Minibinder design against a nuclear transport factor 2 family protein from Nocardia

Target sequence, possibly a single domain of the protein: MAHSDRVEAYYELTQAKAQYCYNLDARDWGALAELMTEDVEFDVGDGDPRIPVLYGVENAIRMLRVSLAGSRSVHQVHTPLIDLDGDEARVVWTMHDRVIWEDGRSRTGYGHYRERWVRAEREWKLASLRLTRLITDLDRAPVTIYDMGDWTTRSTADI

Starting binder sequence: MSEIEIDVSIDDPPAFEGDYVGAVYVHVNVDGQLVFVLFGLKKNGELKLKGPFQSSNKKLPLTEEELIEIAEEAAEEYIEEENK

This is the structural model for those sequences.
């Protein structure tokens, strides 16, 4: 595989995952769904037997909506490990998230997203995601939450 | 004939929006196809559907509405038994 193909895929995949995190934290469920295949496999149970692997974008989005309802969050990913095979990529992101619910509960998590992405017509879409947590802090307090204005309407187009 | 197996469990509420005192997990296995239906349990005993979540790409022999009805009945029965 040529160097230019790998560099291009690296750029495209990092942009796609950055957009995923941005849309998720903005609660833009429509835009988030557009980054997934219709038949996405979605495993966010982290070994909890009550939450199996989910199938389909509608189910993935519904789980995220339910899990994050009444919260503010920040999801971050860092430099990935990428195994590129043509129009398919297996990607491991180190991830960090912080979620704070209106009732004062919170979760801070550190772990990995283990994903498969597929490309069609120069567009990468998430085909599977498995969340594994290495460290979870629950109910850390106190916190300061700043009013950052309406950031949810911003993108790189604002710059 | 479809083979239907149901398992119900209740746990402390996750951080749901609204005023919930529990989460009710209903796992429905229809001919080997797993569907998970989640309800929030309110203080007054009401169940609020959070959604069915399918964990198979195969079409179920039940409509979503039929599945939700089966799951809600199972959840209500389980809660009634726990209150004895």
């Amino acid at each position: 595989m040529a160097h230019s193909d790998r560099v291009e895929a690296y750029y495209e995949l990092t942009q796609a995952k950055a957009q995923y995190c941005y849309n998720l934290d903005a609660r833009d469920w429509g835009a988030l769904a557009e980054l997934m295949t219709e038949d996405v496999e979605f495993d966010v149970g982290d070994g909890d037997p009550r939450i199996p692997v989910l199938y389909g974008v509608e189910n993935a989005i519904r789980m995220l909506r339910v899990s994050l309802a009444g919260s503010r969050s920040v999801h971050q990913v860092h430099t990935p490990l990428i195994d590129l095979d043509g129009d398919e990529a297996r990607v491991v992101w180190t991830m960090h998230d912080r979620v704070i619910w209106e009732d004062g509960r919170s979760r801070t998590g550190y772990g990995h997203y283990r994903e498969r992405w597929v490309r069609a017509e120069r567009e990468w879409k998430l085909a599977s995601l498995r969340l594994t947590r290495l460290i979870t802090d629950l109910d850390r307090a106190p916190v300061t939450i700043y009013d950052m204005g309406d950031w949810t309407t911003r993108s790189t187009a604002d710059i | 004939m479809s083979e239907i197996e149901i398992d119900v469990s209740i746990d402390d509420p996750p951080a749901f929006e609204g005023d919930y005192v529990g989460a009710v997990y209903v796992h429905v296995n229809v001919d080997g196809q797993l569907v998970f239906v989640l309800f929030g349990l309110k203080k007054n005993g009401e169940l609020k559907l959070k959604g069915p979540f399918q964990s198979s790409n195969k079409k179920l022999p039940l409509t979503e509405e039929e599945l939700i009805e089966i799951a809600e009945e199972a959840a209500e029965e389980y809660i009634e038994e726990e209150n004895k």

All structures and binding outcomes here are predictions, with no experimental measurement behind them.

Step 1 applies Leu38Glu/Glu64Lys to the starting binder, which is the first reference, and scores far below it. In the reference, binder Leu38 only grazes target Val66, while Glu64, on the binder's helix, forms a salt bridge with target Arg62. The variant cannot be placed reliably on the target. Lysine may repel Arg62, and glutamate may sit poorly beside a nonpolar valine, but the two effects cannot be separated.

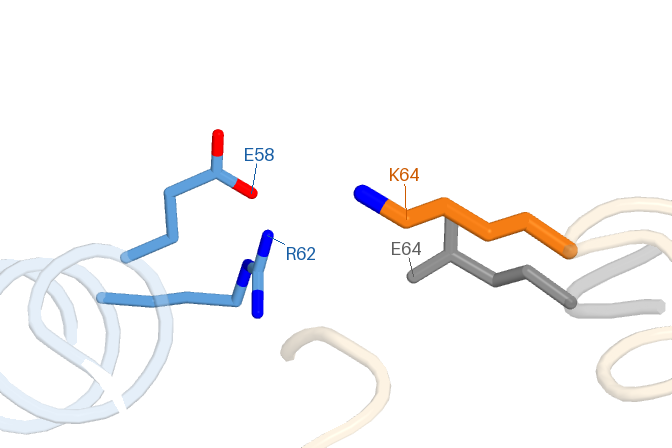
Glu64Lys near target Glu58 and Arg62, with the old side chain in gray, the new one in orange and target residues in blue. Only one of the repeated predictions is pictured each time, with dashes for its possible hydrogen bonds; only those that persist from model to model count as bonds in the text.

Step 2 is Asp11Arg/Leu38Phe, and the predicted effect is strongly negative. Binder Asp11 lies against target Arg50 and pairs with its charge, whereas the variant has no dependable bound structure. Setting one arginine against another is a plausible cause, although the larger ring at binder position 38 may also contribute.

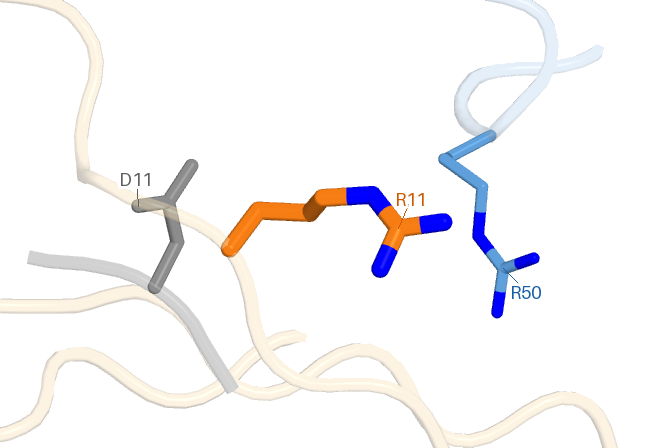
Asp11Arg beside target Arg50.

Step 3, Phe53Leu alone, is far inferior by the score. From the binder's fourth strand, Phe53 rests against target Leu54 and the helical residues Asn59, Arg62 and Met63. With leucine, the binder's placement becomes uncertain. Leucine is also hydrophobic, so the site appears to need something more, perhaps the reach and flat face of the ring.

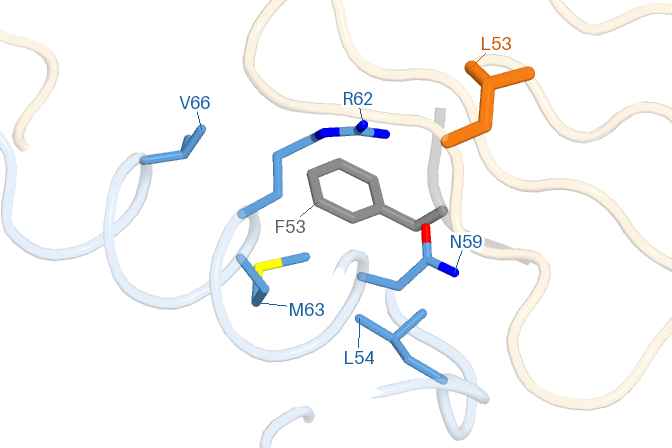
Phe53Leu laid onto the earlier design's pose, with target Leu54, Asn59, Arg62, Met63 and Val66.

Step 4 tries Phe53Ile, which scores far below the reference. Again no trustworthy complex emerges. Two differently branched aliphatic side chains now fail to replace phenylalanine, supporting the idea that its size and shape suit the patch between target Leu54 and Met63. The starting design remains the reference.

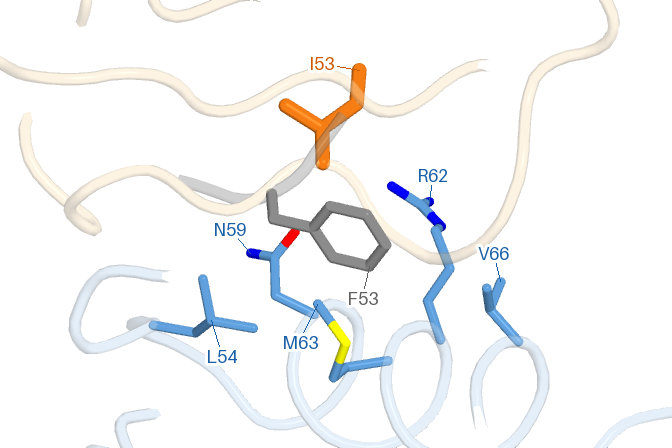
Phe53Ile superimposed on the earlier design's pose, among target Leu54, Asn59, Arg62, Met63 and Val66.

In step 5, Glu17Ala has a positive predicted effect. This binder loop residue trades contact with target Ala69 for contact with target Trp101, where a methyl group plausibly suits the indole ring better than a carboxylate would. Elsewhere, binder Ser55 gains a hydrogen bond to the backbone of target Val53. Binder Ala15 loses its packing and backbone hydrogen bond with Trp101, and binder Pro52 stops leaning on target Arg62, so the benefit may reflect a wider resettling. This variant becomes the reference.

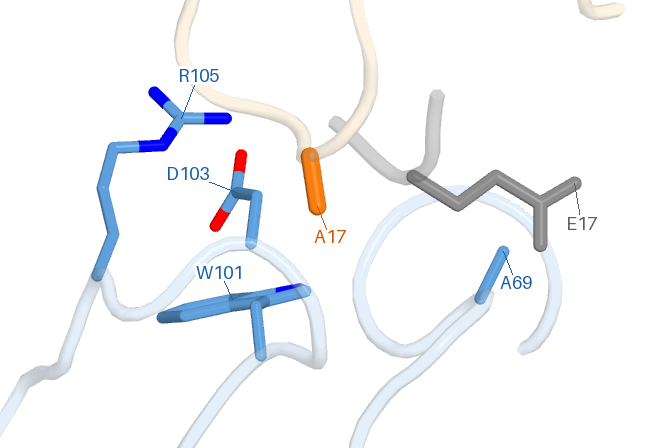
Glu17Ala with the old binder laid onto the new pose, showing target Ala69, Trp101, Asp103 and Arg105.

Step 6, Ser55Ala/Asn57Arg, scores far above the reference. Binder Ala55 stays against target Pro52 but gives up the serine's hydrogen bond to target Val53. Binder Arg57 keeps the contact that asparagine has with target Tyr55 and adds a salt bridge to target Glu41, while binder Phe53 picks up packing against target Asn59. The new charge pair is an attractive explanation, though neither swap is tested alone here. Both are carried forward.

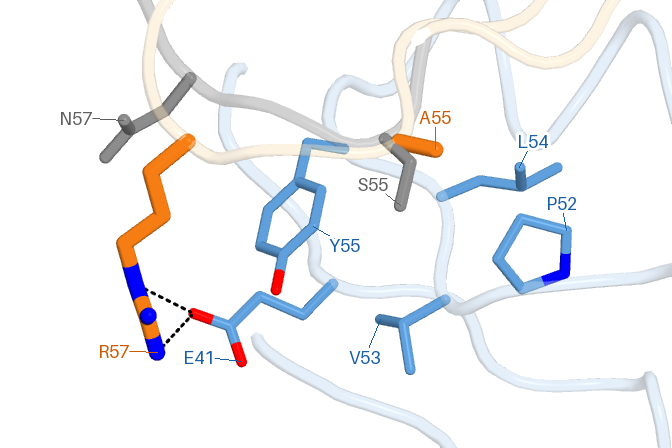
Ser55Ala/Asn57Arg with target Glu41, Pro52, Val53, Leu54 and Tyr55.

Step 7 introduces Ala15Glu and scores about level with the reference. Binder Ala15 makes only marginal contact with target Arg105, and the glutamate reaches target Arg107 to form a salt bridge. The attraction may do little more than repay the cost of desolvating and ordering two flexible charged groups. The swap is not kept.

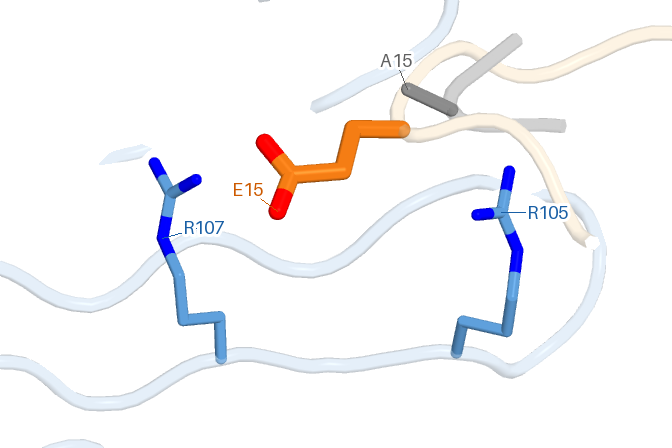
Ala15Glu near target Arg105 and Arg107.

Step 8 combines Gly18Leu/Leu34Phe/Gly51Glu/Ala55Ser, with a strongly negative predicted effect. Both binder glycines have little target contact, and their replacements have more: Leu18 meets target Arg105, while Glu51 lies against target Arg62 and Val66 and forms salt bridges with Arg62 and Arg65. Binder Ser55 still touches target Pro52, but Phe34 loses the leucine's hold on that proline. Binder Pro14 and Phe16 also lose their backbone hydrogen bonds to Arg105, and binder Ala17 leaves target Trp101. These losses may outweigh the added contacts, but no single swap can be blamed.

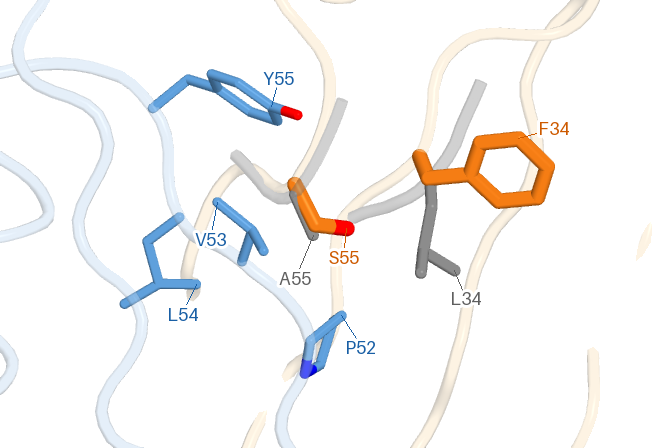
Ala55Ser and Leu34Phe alongside target Pro52, Val53, Leu54 and Tyr55.

In step 9, Ser2Glu/Ala17Asp/Tyr25Phe/Arg57Asn is far inferior by the score. Binder position 2 has no stable target contact in either form. Asp17 loses the alanine's contact with target Trp101, Phe25 keeps target Arg50 but loses Ile51, and Asn57 keeps target Tyr55 without the bridge to Glu41. Binder Ala15 now touches Trp101 and binder Glu64 pairs with target Arg62, evidently without making up the difference. The result fits the earlier gains involving positions 17 and 57, though it isolates neither.

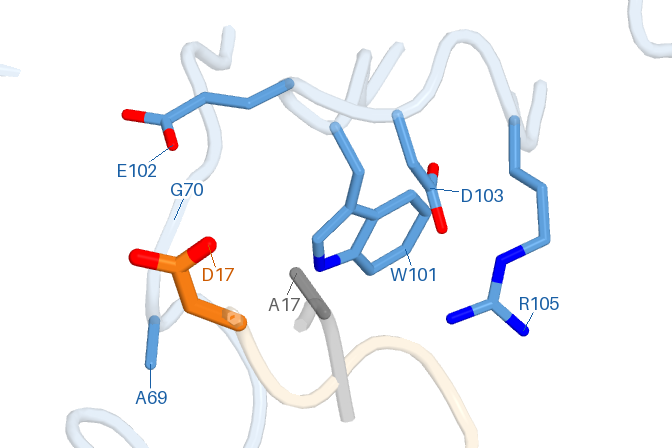
Ala17Asp with target Ala69, Gly70, Trp101, Glu102, Asp103 and Arg105.

Step 10, Asp12Glu/Ser56Thr, scores below the reference. Neither acid at binder position 12 engages the target steadily, and both residues at position 56 merely brush target Tyr55. Elsewhere, binder Tyr25 loses target Ile51, while binder Arg57 gains a hydrogen bond to the backbone of target Asp39 and binder Glu64 pairs with target Arg62. These contacts do not clearly explain the decline.

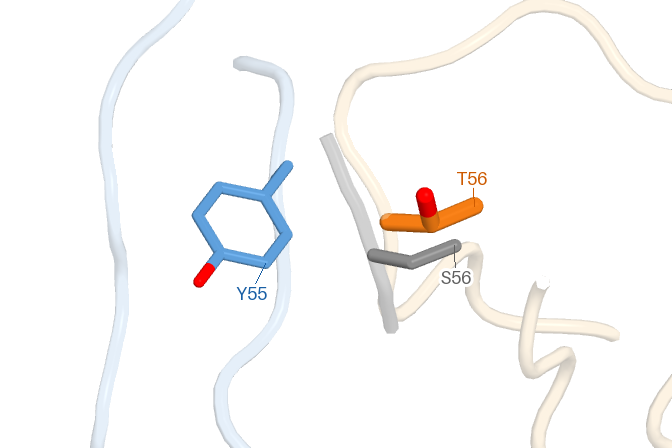
Ser56Thr next to target Tyr55.

Step 11 makes the single swap Leu38Ala, and the predicted effect is strongly negative. The leucine's faint contact with target Val66 disappears, as does the backbone hydrogen bond from binder Pro14 to target Arg105. The penalty is large for so little direct contact, suggesting that bulk on the binder's third strand supports neighboring interface residues. The reference is still the design from step 6.

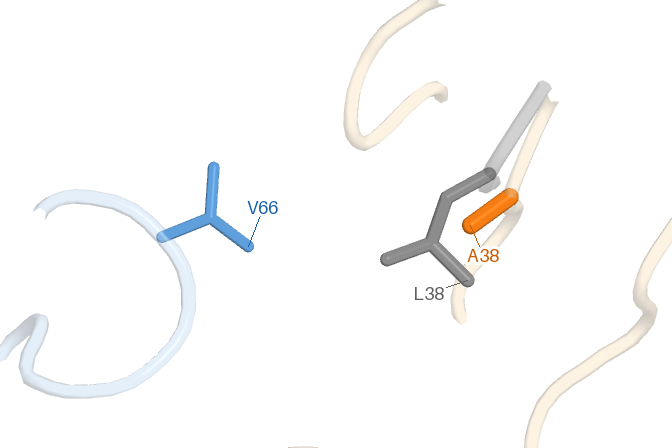
Leu38Ala near target Val66.

Step 12 brings in Asp11Ser/Gly18His/Leu38Tyr/Lys50Phe and is superior by the score. Binder Ser11 gives up the salt bridge to target Arg50 and hardly reaches it. Where glycine only skims target Asp103, His18 hydrogen-bonds to it and nestles among target Trp101, Asp103 and Arg105. Binder Tyr38 reaches target Met63, and binder Phe50 replaces lysine against target Val66.

Nearby, binder Ala15 and Phe16 take over from Ala17 on target Trp101, and Phe16 also meets target Ser67, while the backbone hydrogen bonds from binder Pro14 and Phe16 to Arg105 are lost. Broader ring packing plausibly compensates for the missing polar contacts, but the credit belongs to the four swaps together. All enter the reference.

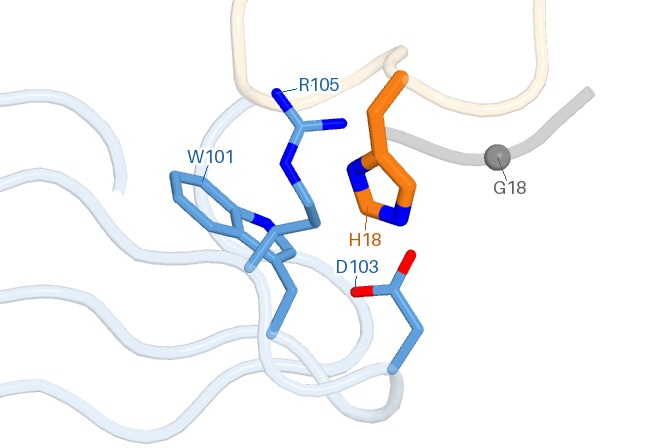
Gly18His with the old binder laid onto the new pose, showing target Trp101, Asp103 and Arg105.

Step 13, Phe16Tyr/Gly51Ile/Phe53Tyr/Ala55Glu, scores far below the new reference. No reliable bound arrangement is found, so only the old contacts offer clues. The swaps add hydroxyls to two well-packed binder rings, Phe16 against target Val66, Ser67 and Trp101, and Phe53 against target Leu54 and the adjacent helix. They also put bulk near target Arg62 and a charge against target Pro52. Any of these could disturb the fit.

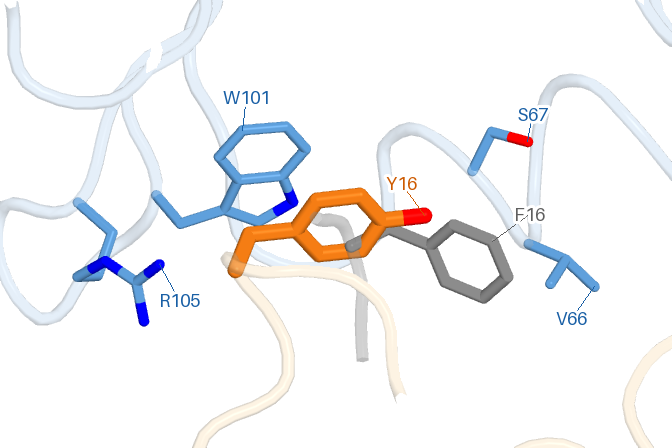
Phe16Tyr laid onto the earlier design's pose, with target Val66, Ser67, Trp101 and Arg105.

For step 14, Gln54Leu, the predicted effect is negative. Binder Gln54 makes a backbone-to-backbone hydrogen bond with target Tyr55, packs against that tyrosine, and bonds through its backbone to target Asn59. Leucine preserves both hydrogen bonds but loses the packing. Binder His18 also parts from target Trp101, and binder Tyr38 from target Met63, hinting that this side chain influences how the whole binder sits.

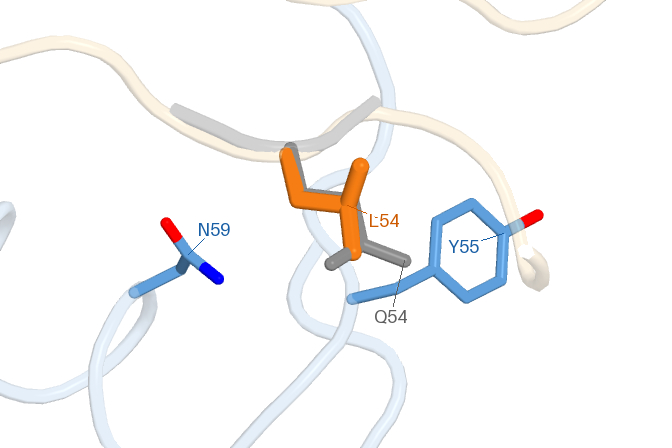
Gln54Leu with target Tyr55 and Asn59.

Step 15 tests Gln54Phe, which is far inferior by the score. The backbone hydrogen bonds again survive, but the ring lies against target Asn59 instead of Tyr55. Binder His18 loses its packing with target Trp101 and Arg105, and binder Tyr38 loses target Met63, although binder Arg57 gains packing with target Glu41. Both hydrophobic replacements thus forfeit packing on Tyr55 and contacts farther away, which suggests that glutamine seats the strand better. Gln54 stays.

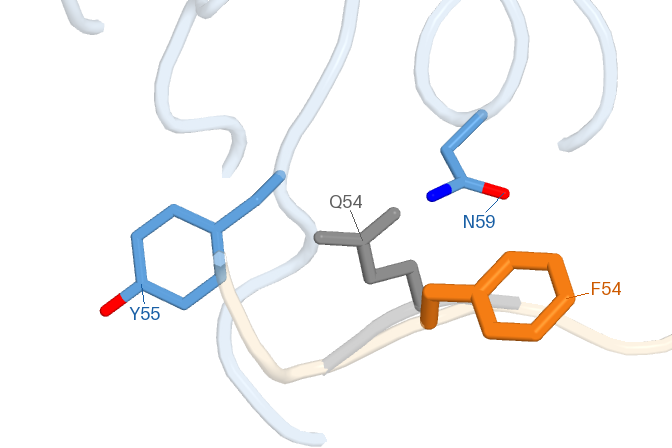
Gln54Phe beside target Tyr55 and Asn59.

Step 16 is Phe36Tyr, and it scores far below the reference. Binder Phe36, on the third strand, sits against target Ile51 and Pro52, and with tyrosine the complex is no longer predicted with confidence. The only addition is a hydroxyl, which probably lacks either room or a hydrogen-bond partner on this nonpolar patch. The swap is dropped.

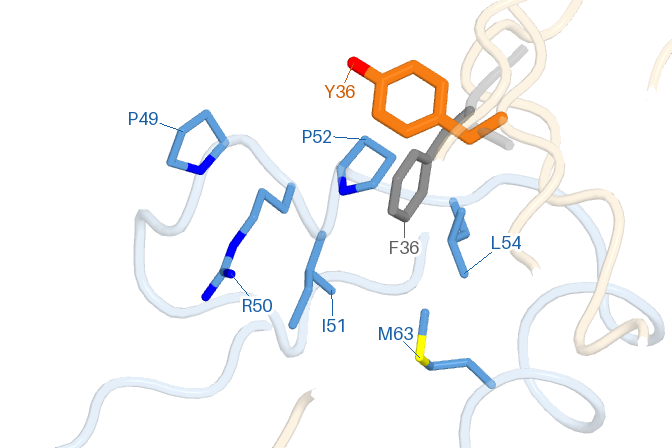
Phe36Tyr among target Pro49, Arg50, Ile51, Pro52, Leu54 and Met63.

The best design overall is the one from step 12, carrying Asp11Ser/Glu17Ala/Gly18His/Leu38Tyr/Lys50Phe/Ser55Ala/Asn57Arg. It scores far above the start, and its interface is predicted with confidence.

Final binder sequence: MSEIEIDVSISDPPAFAHDYVGAVYVHVNVDGQLVFVYFGLKKNGELKLFGPFQASRKKLPLTEEELIEIAEEAAEEYIEEENK

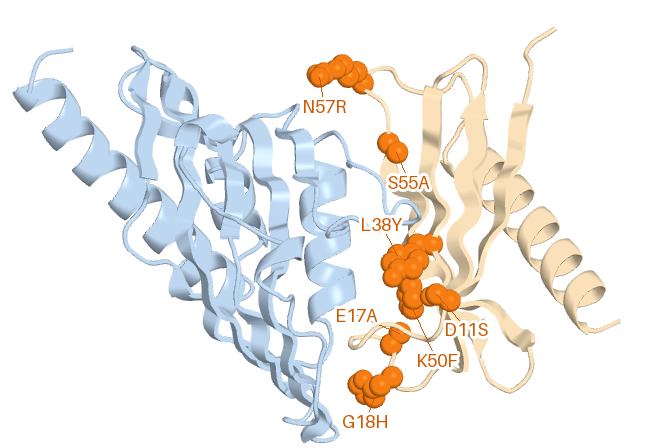
The whole final complex, with the target in pale blue, the binder in pale orange and side chains that differ from the start as orange spheres.

The predictions favor a binder whose strands present closely fitted rings to the target's Arg50 to Tyr55 loop and the helix beside it. The clearest preferences, each tested by single swaps, are phenylalanine at binder position 53 against target Leu54, Asn59, Arg62 and Met63, phenylalanine at 36 against target Ile51 and Pro52, and glutamine at 54 along target Tyr55. Binder position 38 appears to need bulk, with tyrosine reaching target Met63 in the best design. Binder Tyr25 and His27 cover target Arg50, and binder Leu34 covers target Pro52.

Around this center, the predictions favor alanine over an acid at binder position 17. With support only from combined swaps, they also favor a small Ala55 against target Pro52, a positive Arg57 facing target Glu41, Phe50 over target Val66, and His18 bonded to target Asp103. The best design also retains binder Phe16 at target Val66 and Trp101, and binder Glu64 opposite target Arg62.

The binder changes to avoid, by these predictions, are leucine or isoleucine at 53, tyrosine at 36, alanine at 38, and leucine or phenylalanine at 54. Positive charges facing target Arg50 or Arg62 are also suspect, though never tested alone. Extra salt bridges do not reliably improve predicted binding, and the favored designs are those that keep the central packing intact while extending contact at its edges.